# Reading a nanobody interface on a YokE-like PH domain protein

The starting design is a nanobody that sits against helices and neighbouring strands of its target, a YokE-like PH domain-containing protein from Bacillaceae.

Target sequence: MGQRRDLKELSMYLEEDERIFLYVQSKLDERNGILGVTQNRILFTHKPLMKPAYLDTTSYDSIDYILYTEGTGEGELSIHMNNGDIKYVTSHRLIHLKGVSDIVRMFVNNHQRDLLFRNTFNRKQLLE

Starting nanobody: QLQLVESGGGLVQPGGSLRLSCEASGFTFSDGSMYWYRQAPGKQRELVAFILYFGYADYADSVKGRFTISRDNAKNTVYLQMNSLRPEDTAIYYCAKDDDRSRRNDYYWGKGTPVTVSS

A model of the two together, with the target as the first chain:
């Protein structure tokens, strides 16, 4: 029941043409909620009954790198931000958390395209 | 050392079908996710489809409904069934795999298999 509210809340924050590729029940900053991954960002939501929803969002272009580690019965995804901050997401759903980490890595790598596009325009302007 | 070998590419008419295979050899990675990318001449490499190690799969919008990714873990092989092929599907198709789950990331890449869709 709480997972269903968290997931419904997650979908309410999506932009037009944004879709969730995978999600996992997880913990961020001692909050139990749902971490979802889209083509643009990582979203974490927790919607307690009768209280305001919590939302954390991380754009892929703000991520330096991620690490995934497993202990006995619990996995950890650490998100290392360009500004030096680290977000820690843990889950007992090891299969799905690893799947999420794989998808995040895929999108972080693929979003290098925005930087390449920007550099292409800048290089042309400099040459003219 | 992990190697990825794509096969099954070729020349096909529009509306035709091809089945690509990607076999991993060397060290066994039973829990890796697998990806298909393609690169057309003069374009950036783009994601086509992926399949996670537990079987969850998804697709780029341009191929959804026409392409199907699947895996056979006993053979360390991932497949891409391509139906209703169009000239815009012409590209070199690459298989990719995550290299390590606890480290700053790069992929293992195959050398690619060319696909040409033309009359």
């Amino acid at each position: 029941m709480g997972q269903r509210r968290d997931l419904k809340e997650l979908s309410m924050y999506l932009e037009e043409d944004e879709r969730i590729f995978l999600y996992v029940q997880s913990k961020l900053d001692e909050r139990n909620g749902i971490l979802g991954v889209t083509q643009n960002r990582i979203l974490f939501t927790h919607k307690p009954l009768m209280k305001p929803a919590y939302l954390d969002t991380t754009s892929y272009d703000s991520i330096d790198y991620i690490l995934y580690t497993e202990g006995t019965g619990e996995g950890e995804l650490s998100i290392h931000m360009n500004n030096g901050d680290i977000k820690y997401v843990t889950s007992h759903r090891l299969i799905h958390l690893k799947g999420v980490s794989d998808i995040v890595r895929m999108f972080v790598n693929n979003h290098q395209r925005d930087l390449l596009f920007r550099n292409t325009f800048n290089r042309k302007q400099l040459l003219e | 050392q992990l190697q990825l070998v794509e096969s099954g590419g070729g020349l096909v008419q529009p509306g035709g079908s091809l089945r690509l295979s990607c076999e991993a050899s060397g060290f066994t990675f039973s829990d890796g996710s697998m990806y298909w990318y393609r690169q057309a001449p003069g374009k950036q490499r783009e994601l086509v489809a992926f399949i996670l190690y537990f079987g969850y799969a998804d697709y780029a919008d341009s191929v959804k409904g026409r392409f199907t990714i699947s895996r056979d873990n006993a053979k360390n092989t991932v497949y891409l069934q391509m139906n209703s092929l169009r000239p815009e599907d012409t590209a070199i198709y690459y298989c990719a795999k995550d290299d390590d789950r606890s480290r700053r990331n790069d992929y293992y890449w195959g050398k690619g298999t060319p696909v040409t869709v033309s009359s």

Numbering is sequential along each chain, and residues belong to the binder unless marked as the target's. CDR2 covers target Phe21, Ile95 and Ile103, CDR1 meets target Asp102 and Met106, and CDR3 reaches target Asp64 and Arg105. All structures and binding outcomes here are computed, not measured. Each candidate is compared with the baseline, the best design so far.

## D58N and D98L

Asp58 forms a salt bridge with target Arg19. Asp98 pairs with target Arg105 but lies near target Asp102. Should this candidate bind worse than the baseline?

Result: No, it is predicted to bind far better and becomes the baseline. Asn58 hydrogen-bonds to target Arg19, and Leu98 rests against target Arg105 and Met106. Relief of repulsion from target Asp102 may contribute, though neither mutation is tested alone.

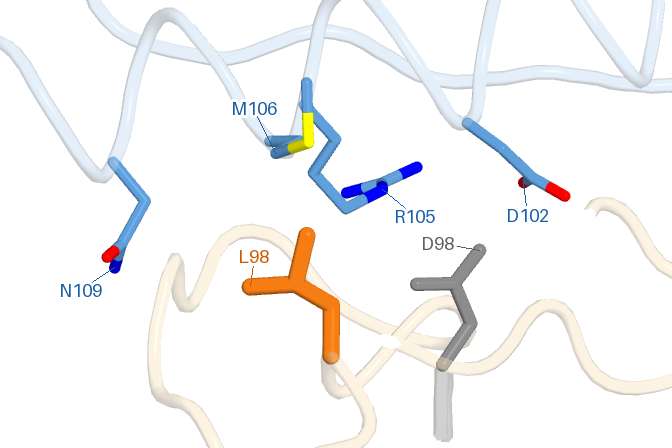
D98L beside target Asp102, Arg105 and Met106, with the old side chain gray, the new one orange and target residues blue. These views use one predicted model apiece and draw its polar contacts as dashes; some don't hold up in repeat predictions, and the text doesn't count them.

## A57P, N58D and R103P

Ala57 has no steady contact, Asn58 hydrogen-bonds to target Arg19, and Arg103 touches target Tyr65. What happens to affinity?

Result: Predicted affinity rises, and all three mutations carry forward. Asp58 regains its salt bridge, Pro103 keeps the tyrosine contact, and Pro57 stays uninvolved. Asp100 and Arg104 pair with target Arg105 and Asp64 respectively. Charge pairing and stiffer loops may both help.

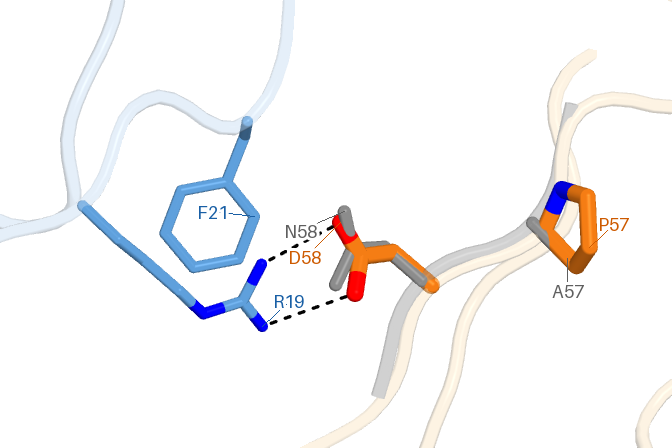
N58D and A57P, with target Arg19 and Phe21.

## S33T, Y56F and D106N

Ser33 hydrogen-bonds to target Asp102, Tyr56 bonds to the backbone of target Phe21, and Asp106 grazes target Asn109. Do these mutations cost any binding?

Result: Yes, the predicted loss is large. Thr33 keeps its partner, but Phe56 lacks the hydroxyl for the backbone bond, and Asn106 has no steady contact. Tyr53 and Tyr59 also lose hydrogen bonds, suggesting a less secure CDR2.

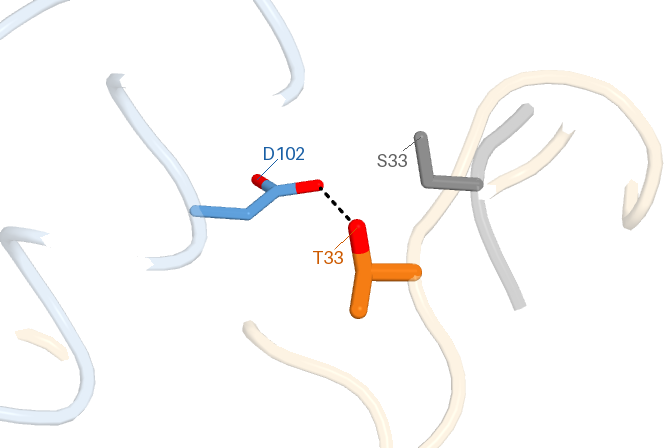
S33T, with target Asp102.

## D58I and Y107K

Asp58 pairs with target Arg19, and Tyr107 lies against target Asn109. Is affinity expected to increase?

Result: No; a large decrease is expected. Ile58 trades the salt bridge for nonpolar contact, and Lys107 only brushes the target. The binder shifts, losing hydrogen bonds from Tyr35 and Tyr37, which probably adds to the cost.

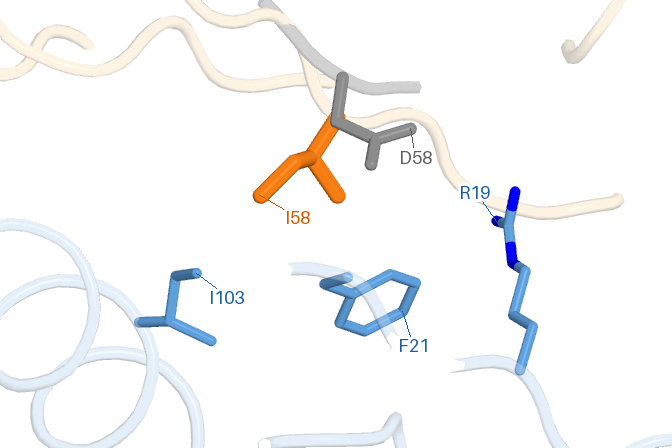
D58I, with target Arg19, Phe21 and Ile103.

## S33N and Y35W

Ser33 and Tyr35 both hydrogen-bond to target Asp102, and Tyr35 also touches target Met106. Tighter or looser binding?

Result: Much looser, by prediction. No reliable bound arrangement emerges. The larger side chains may crowd the target helix.

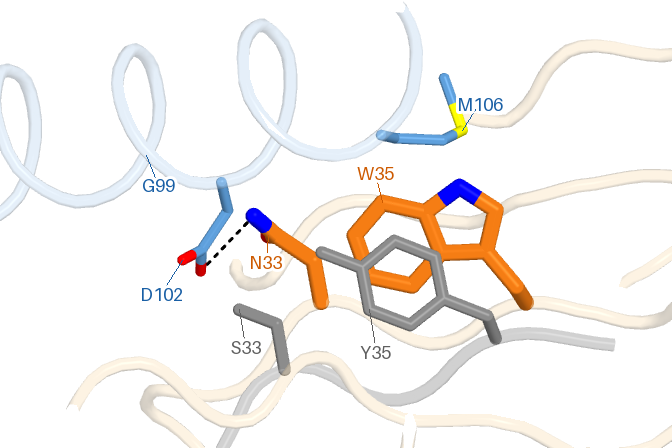
Y35W and S33N, with target Gly99, Asp102 and Met106.

## Y35F, F50E and R104K

Tyr35 bonds to the backbone of target Asp102, Phe50 contacts target Phe21, Ile103 and Met106, and Arg104 pairs with target Asp64. How is the thermodynamic favourability of binding affected?

Result: It is predicted to drop sharply, and the binder cannot be placed with confidence. Burying glutamate in a hydrophobic patch is a plausible cause, though the other mutations may contribute.

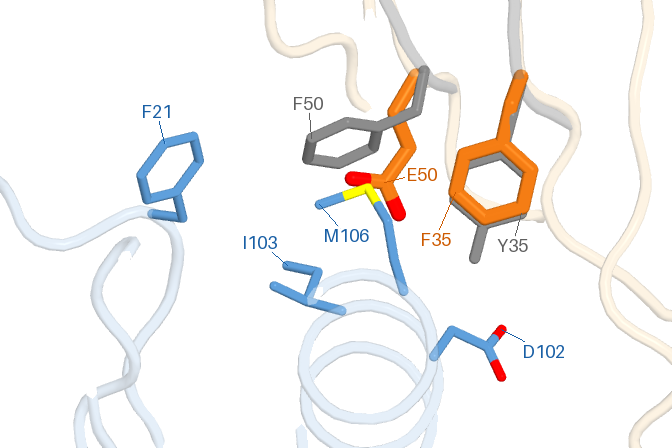
F50E and Y35F overlaid on the earlier pose, with target Phe21, Asp102, Ile103 and Met106.

## D58I and L98D

Asp58 pairs with target Arg19, while Leu98 leans on target Arg105. Should this candidate bind worse than the baseline?

Result: Yes, far worse in the prediction. Asp98 forms a salt bridge with target Arg105, but Ile58 cannot pair with target Arg19. Ser33 and Tyr35 each lose a contact with target Asp102, possibly because negative charge returns nearby.

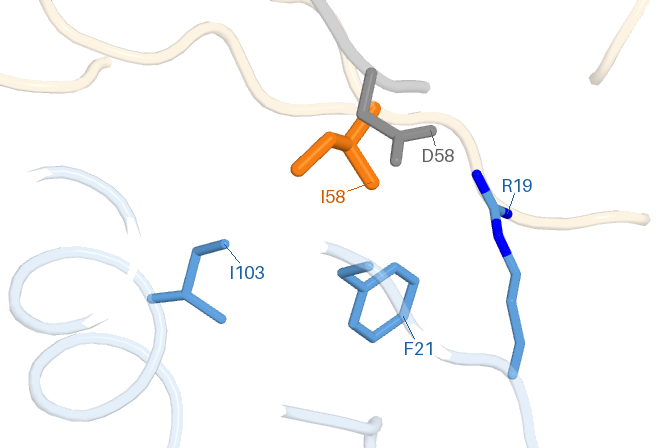
D58I, with target Arg19, Phe21 and Ile103.

## S33G, Y59F and R104Y

Ser33 bonds to target Asp102, the Tyr59 backbone to target Arg19, and Arg104 pairs with target Asp64. What happens to affinity?

Result: Computed affinity falls steeply. Phe59 preserves its backbone bond, but Gly33 holds its partner only through the backbone, and Tyr104 merely skims target Arg105. Lost salt bridges at Arg104 and Asp61 probably matter.

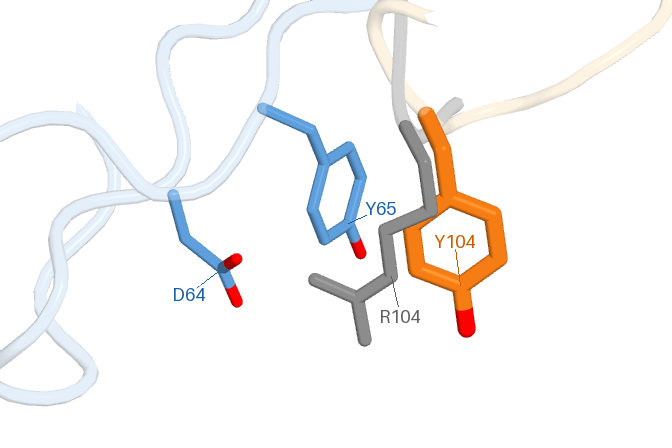
R104Y, with target Asp64 and Tyr65.

## S33N, D100W and R104K

Ser33 bonds to target Asp102, while Asp100 and Arg104 pair with target Arg105 and Asp64. Is there a cost in binding?

Result: Yes, a large predicted one. The binder moves: Asn33 bonds to the backbone of target Gly99, and Trp100 meets target Tyr68 and Lys98. Both CDR3 salt bridges disappear even though Lys104 stays positive, and the new contacts apparently cannot compensate.

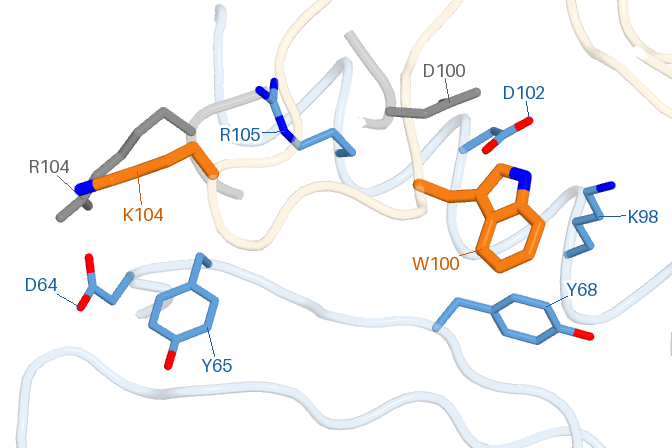
D100W and R104K, with target Asp64, Tyr68, Lys98 and Arg105.

## Y53W, F54I and D58T

Tyr53 and Phe54 lie against target Ile95, Tyr53 also bonds to its backbone, and Asp58 pairs with target Arg19. Is stronger binding expected?

Result: No; much weaker binding is expected, with no dependable placement. Reshaping the aromatic pair while removing a charge may unsettle CDR2 at two points.

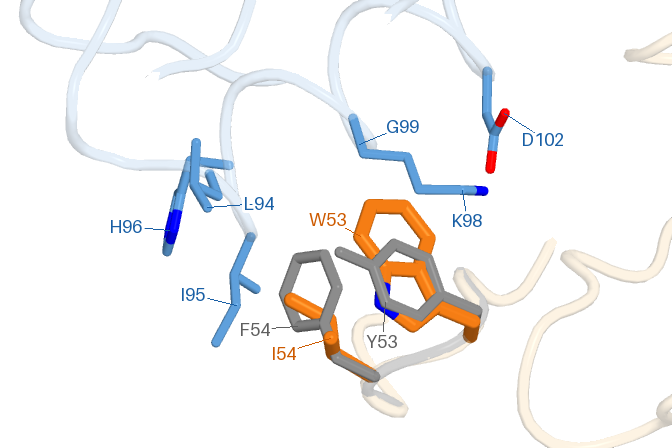
Y53W and F54I overlaid on the earlier pose, with target Ile95, Lys98 and Gly99.

## Y53S, D58I and N105G

Tyr53 contacts target Ile95 and Lys98, Asp58 pairs with target Arg19, and Asn105 bonds to target Arg105 and Asn109. Tighter or looser?

Result: Looser, as modelled. Ser53 hardly reaches target Ile95, Ile58 loses the salt bridge, and Gly105 retains only the backbone bond to target Asn109. As in the other D58I candidates, Phe50 loses target Phe21, suggesting that isoleucine disturbs neighbouring packing.

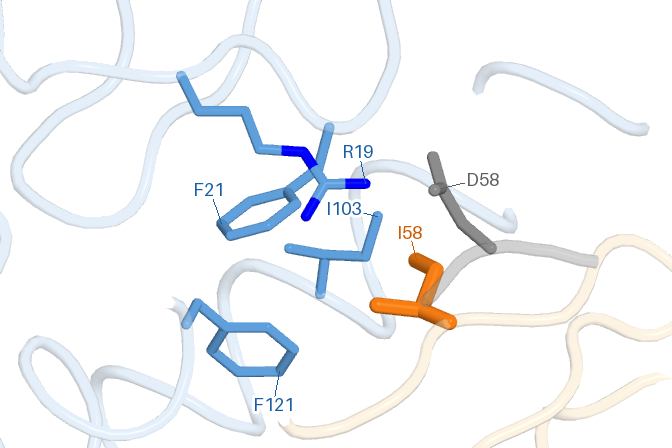
D58I, with target Arg19, Phe21, Ile103 and Phe121.

## L52S, Y53W and Y107M

Leu52 covers target Gly99 and Ile103, Tyr53 meets target Ile95 and Lys98, and Tyr107 touches target Asn109. How does the favourability of binding change?

Result: It goes far down in the prediction, leaving the bound arrangement uncertain. Serine may give up hydrophobic coverage, while tryptophan may fit poorly next door.

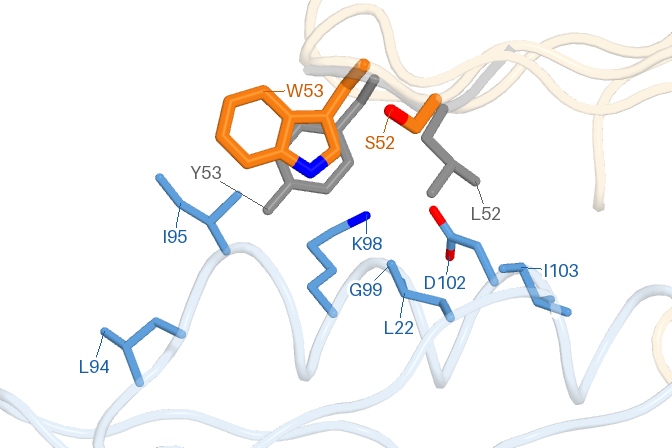
Y53W and L52S overlaid on the earlier pose, with target Ile95, Lys98, Gly99 and Ile103.

## S33T and Y53V

Ser33 hydrogen-bonds to target Asp102, and Tyr53 to the backbone of target Ile95. Should this candidate bind worse than the baseline?

Result: Yes, it is predicted to bind far worse. Thr33 still bonds to its partner, but Val53 scarcely touches target Ile95, and Tyr59 and Asp61 release target Arg19. Valine probably lacks the reach needed, although threonine may share the blame.

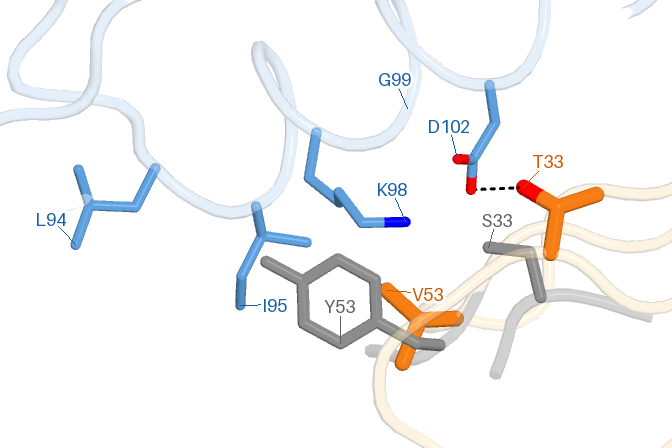
Y53V and S33T, with target Ile95, Lys98 and Asp102.

## Y56K and Y107M

Tyr56 bonds to the backbone of target Phe21 and touches target Leu22. Tyr107 rests on target Asn109. What happens to affinity?

Result: Predicted affinity rises, making this the baseline. Lys56 preserves both contacts, plausibly because it combines a long nonpolar stem with a hydrogen-bond donor. Met107 settles against target Met106, and Trp109 gains contact with target Arg113. This packing may outweigh contacts lost by Leu52 and Pro103.

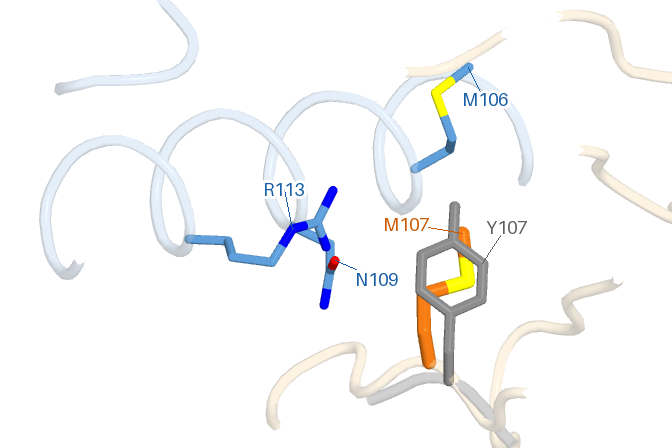
Y107M, with target Met106, Asn109 and Arg113.

## S33N and Y53E

Ser33 bonds to target Asp102, while Tyr53 spans target Ile95 and Lys98. Do these mutations cost any binding?

Result: Yes, the computed loss is large, and no convincing complex forms. Asparagine may crowd the helix, and charged glutamate cannot donate tyrosine's hydrogen bond.

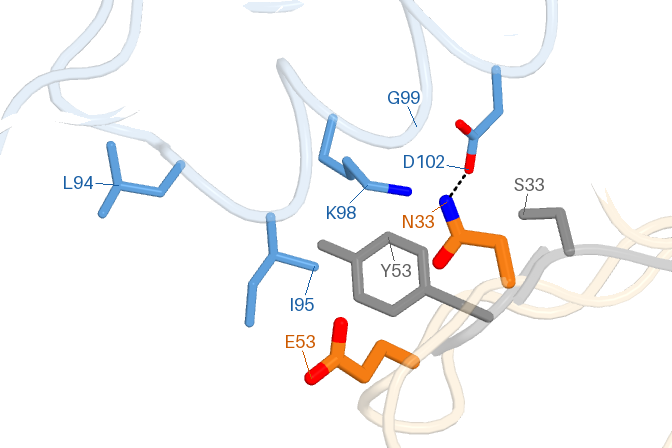
Y53E and S33N, with target Ile95, Lys98 and Asp102.

## F54V and Y59F

Phe54 touches target Ile95, and the Tyr59 backbone bonds to target Arg19. Is affinity expected to increase?

Result: No; a decrease is expected. Both contacts survive, but Tyr53 loses its hold on target Ile95. The Phe54 ring may help position its neighbour.

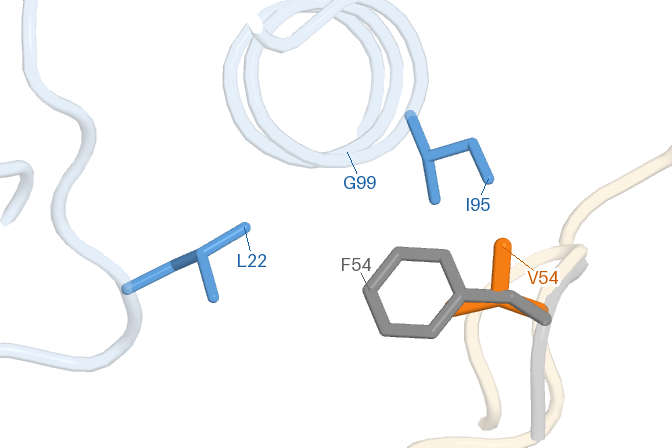
F54V, with target Leu22, Ile95 and Gly99.

## What this target wants

The best design in the series carries Y56K, A57P, D98L, R103P and Y107M. It has a confidently modelled interface and is predicted to bind far better than the start.

Final nanobody: QLQLVESGGGLVQPGGSLRLSCEASGFTFSDGSMYWYRQAPGKQRELVAFILYFGKPDYADSVKGRFTISRDNAKNTVYLQMNSLRPEDTAIYYCAKLDDRSPRNDMYWGKGTPVTVSS

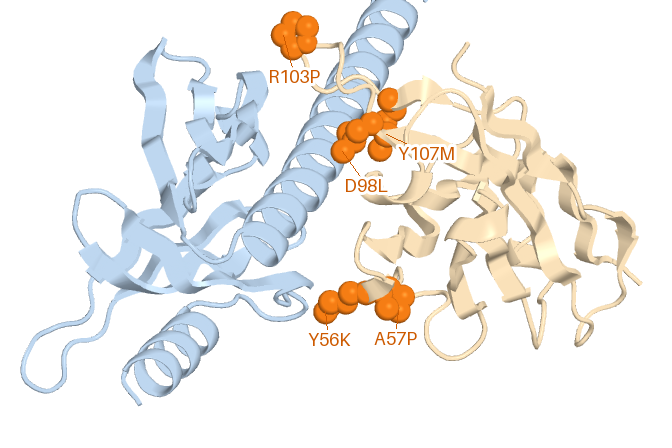
The final complex, with the target pale blue, the binder pale orange and side chains that differ from the start as orange spheres.

The predictions favour a hydrophobic centre, with Tyr35, Leu47, Phe50, Leu52 and Met107 covering target Phe21, Ile103 and Met106, and aromatic Tyr53 and Phe54 against target Ile95. Near target Asp102, they favour small, polar Ser33 and uncharged Leu98. Position 56 appears to need a donor that reaches the backbone of target Phe21.

Around this centre, they favour complementary charges: Asp58 and Asp61 for target Arg19, Asp100 for target Arg105, and Arg104 for target Asp64.

Because the mutations come in groups, individual preferences remain inferences. Still, the predictions argue against enlarging Ser33, replacing Tyr53, putting charge at position 50 or isoleucine at 58, and giving up the CDR3 salt bridges.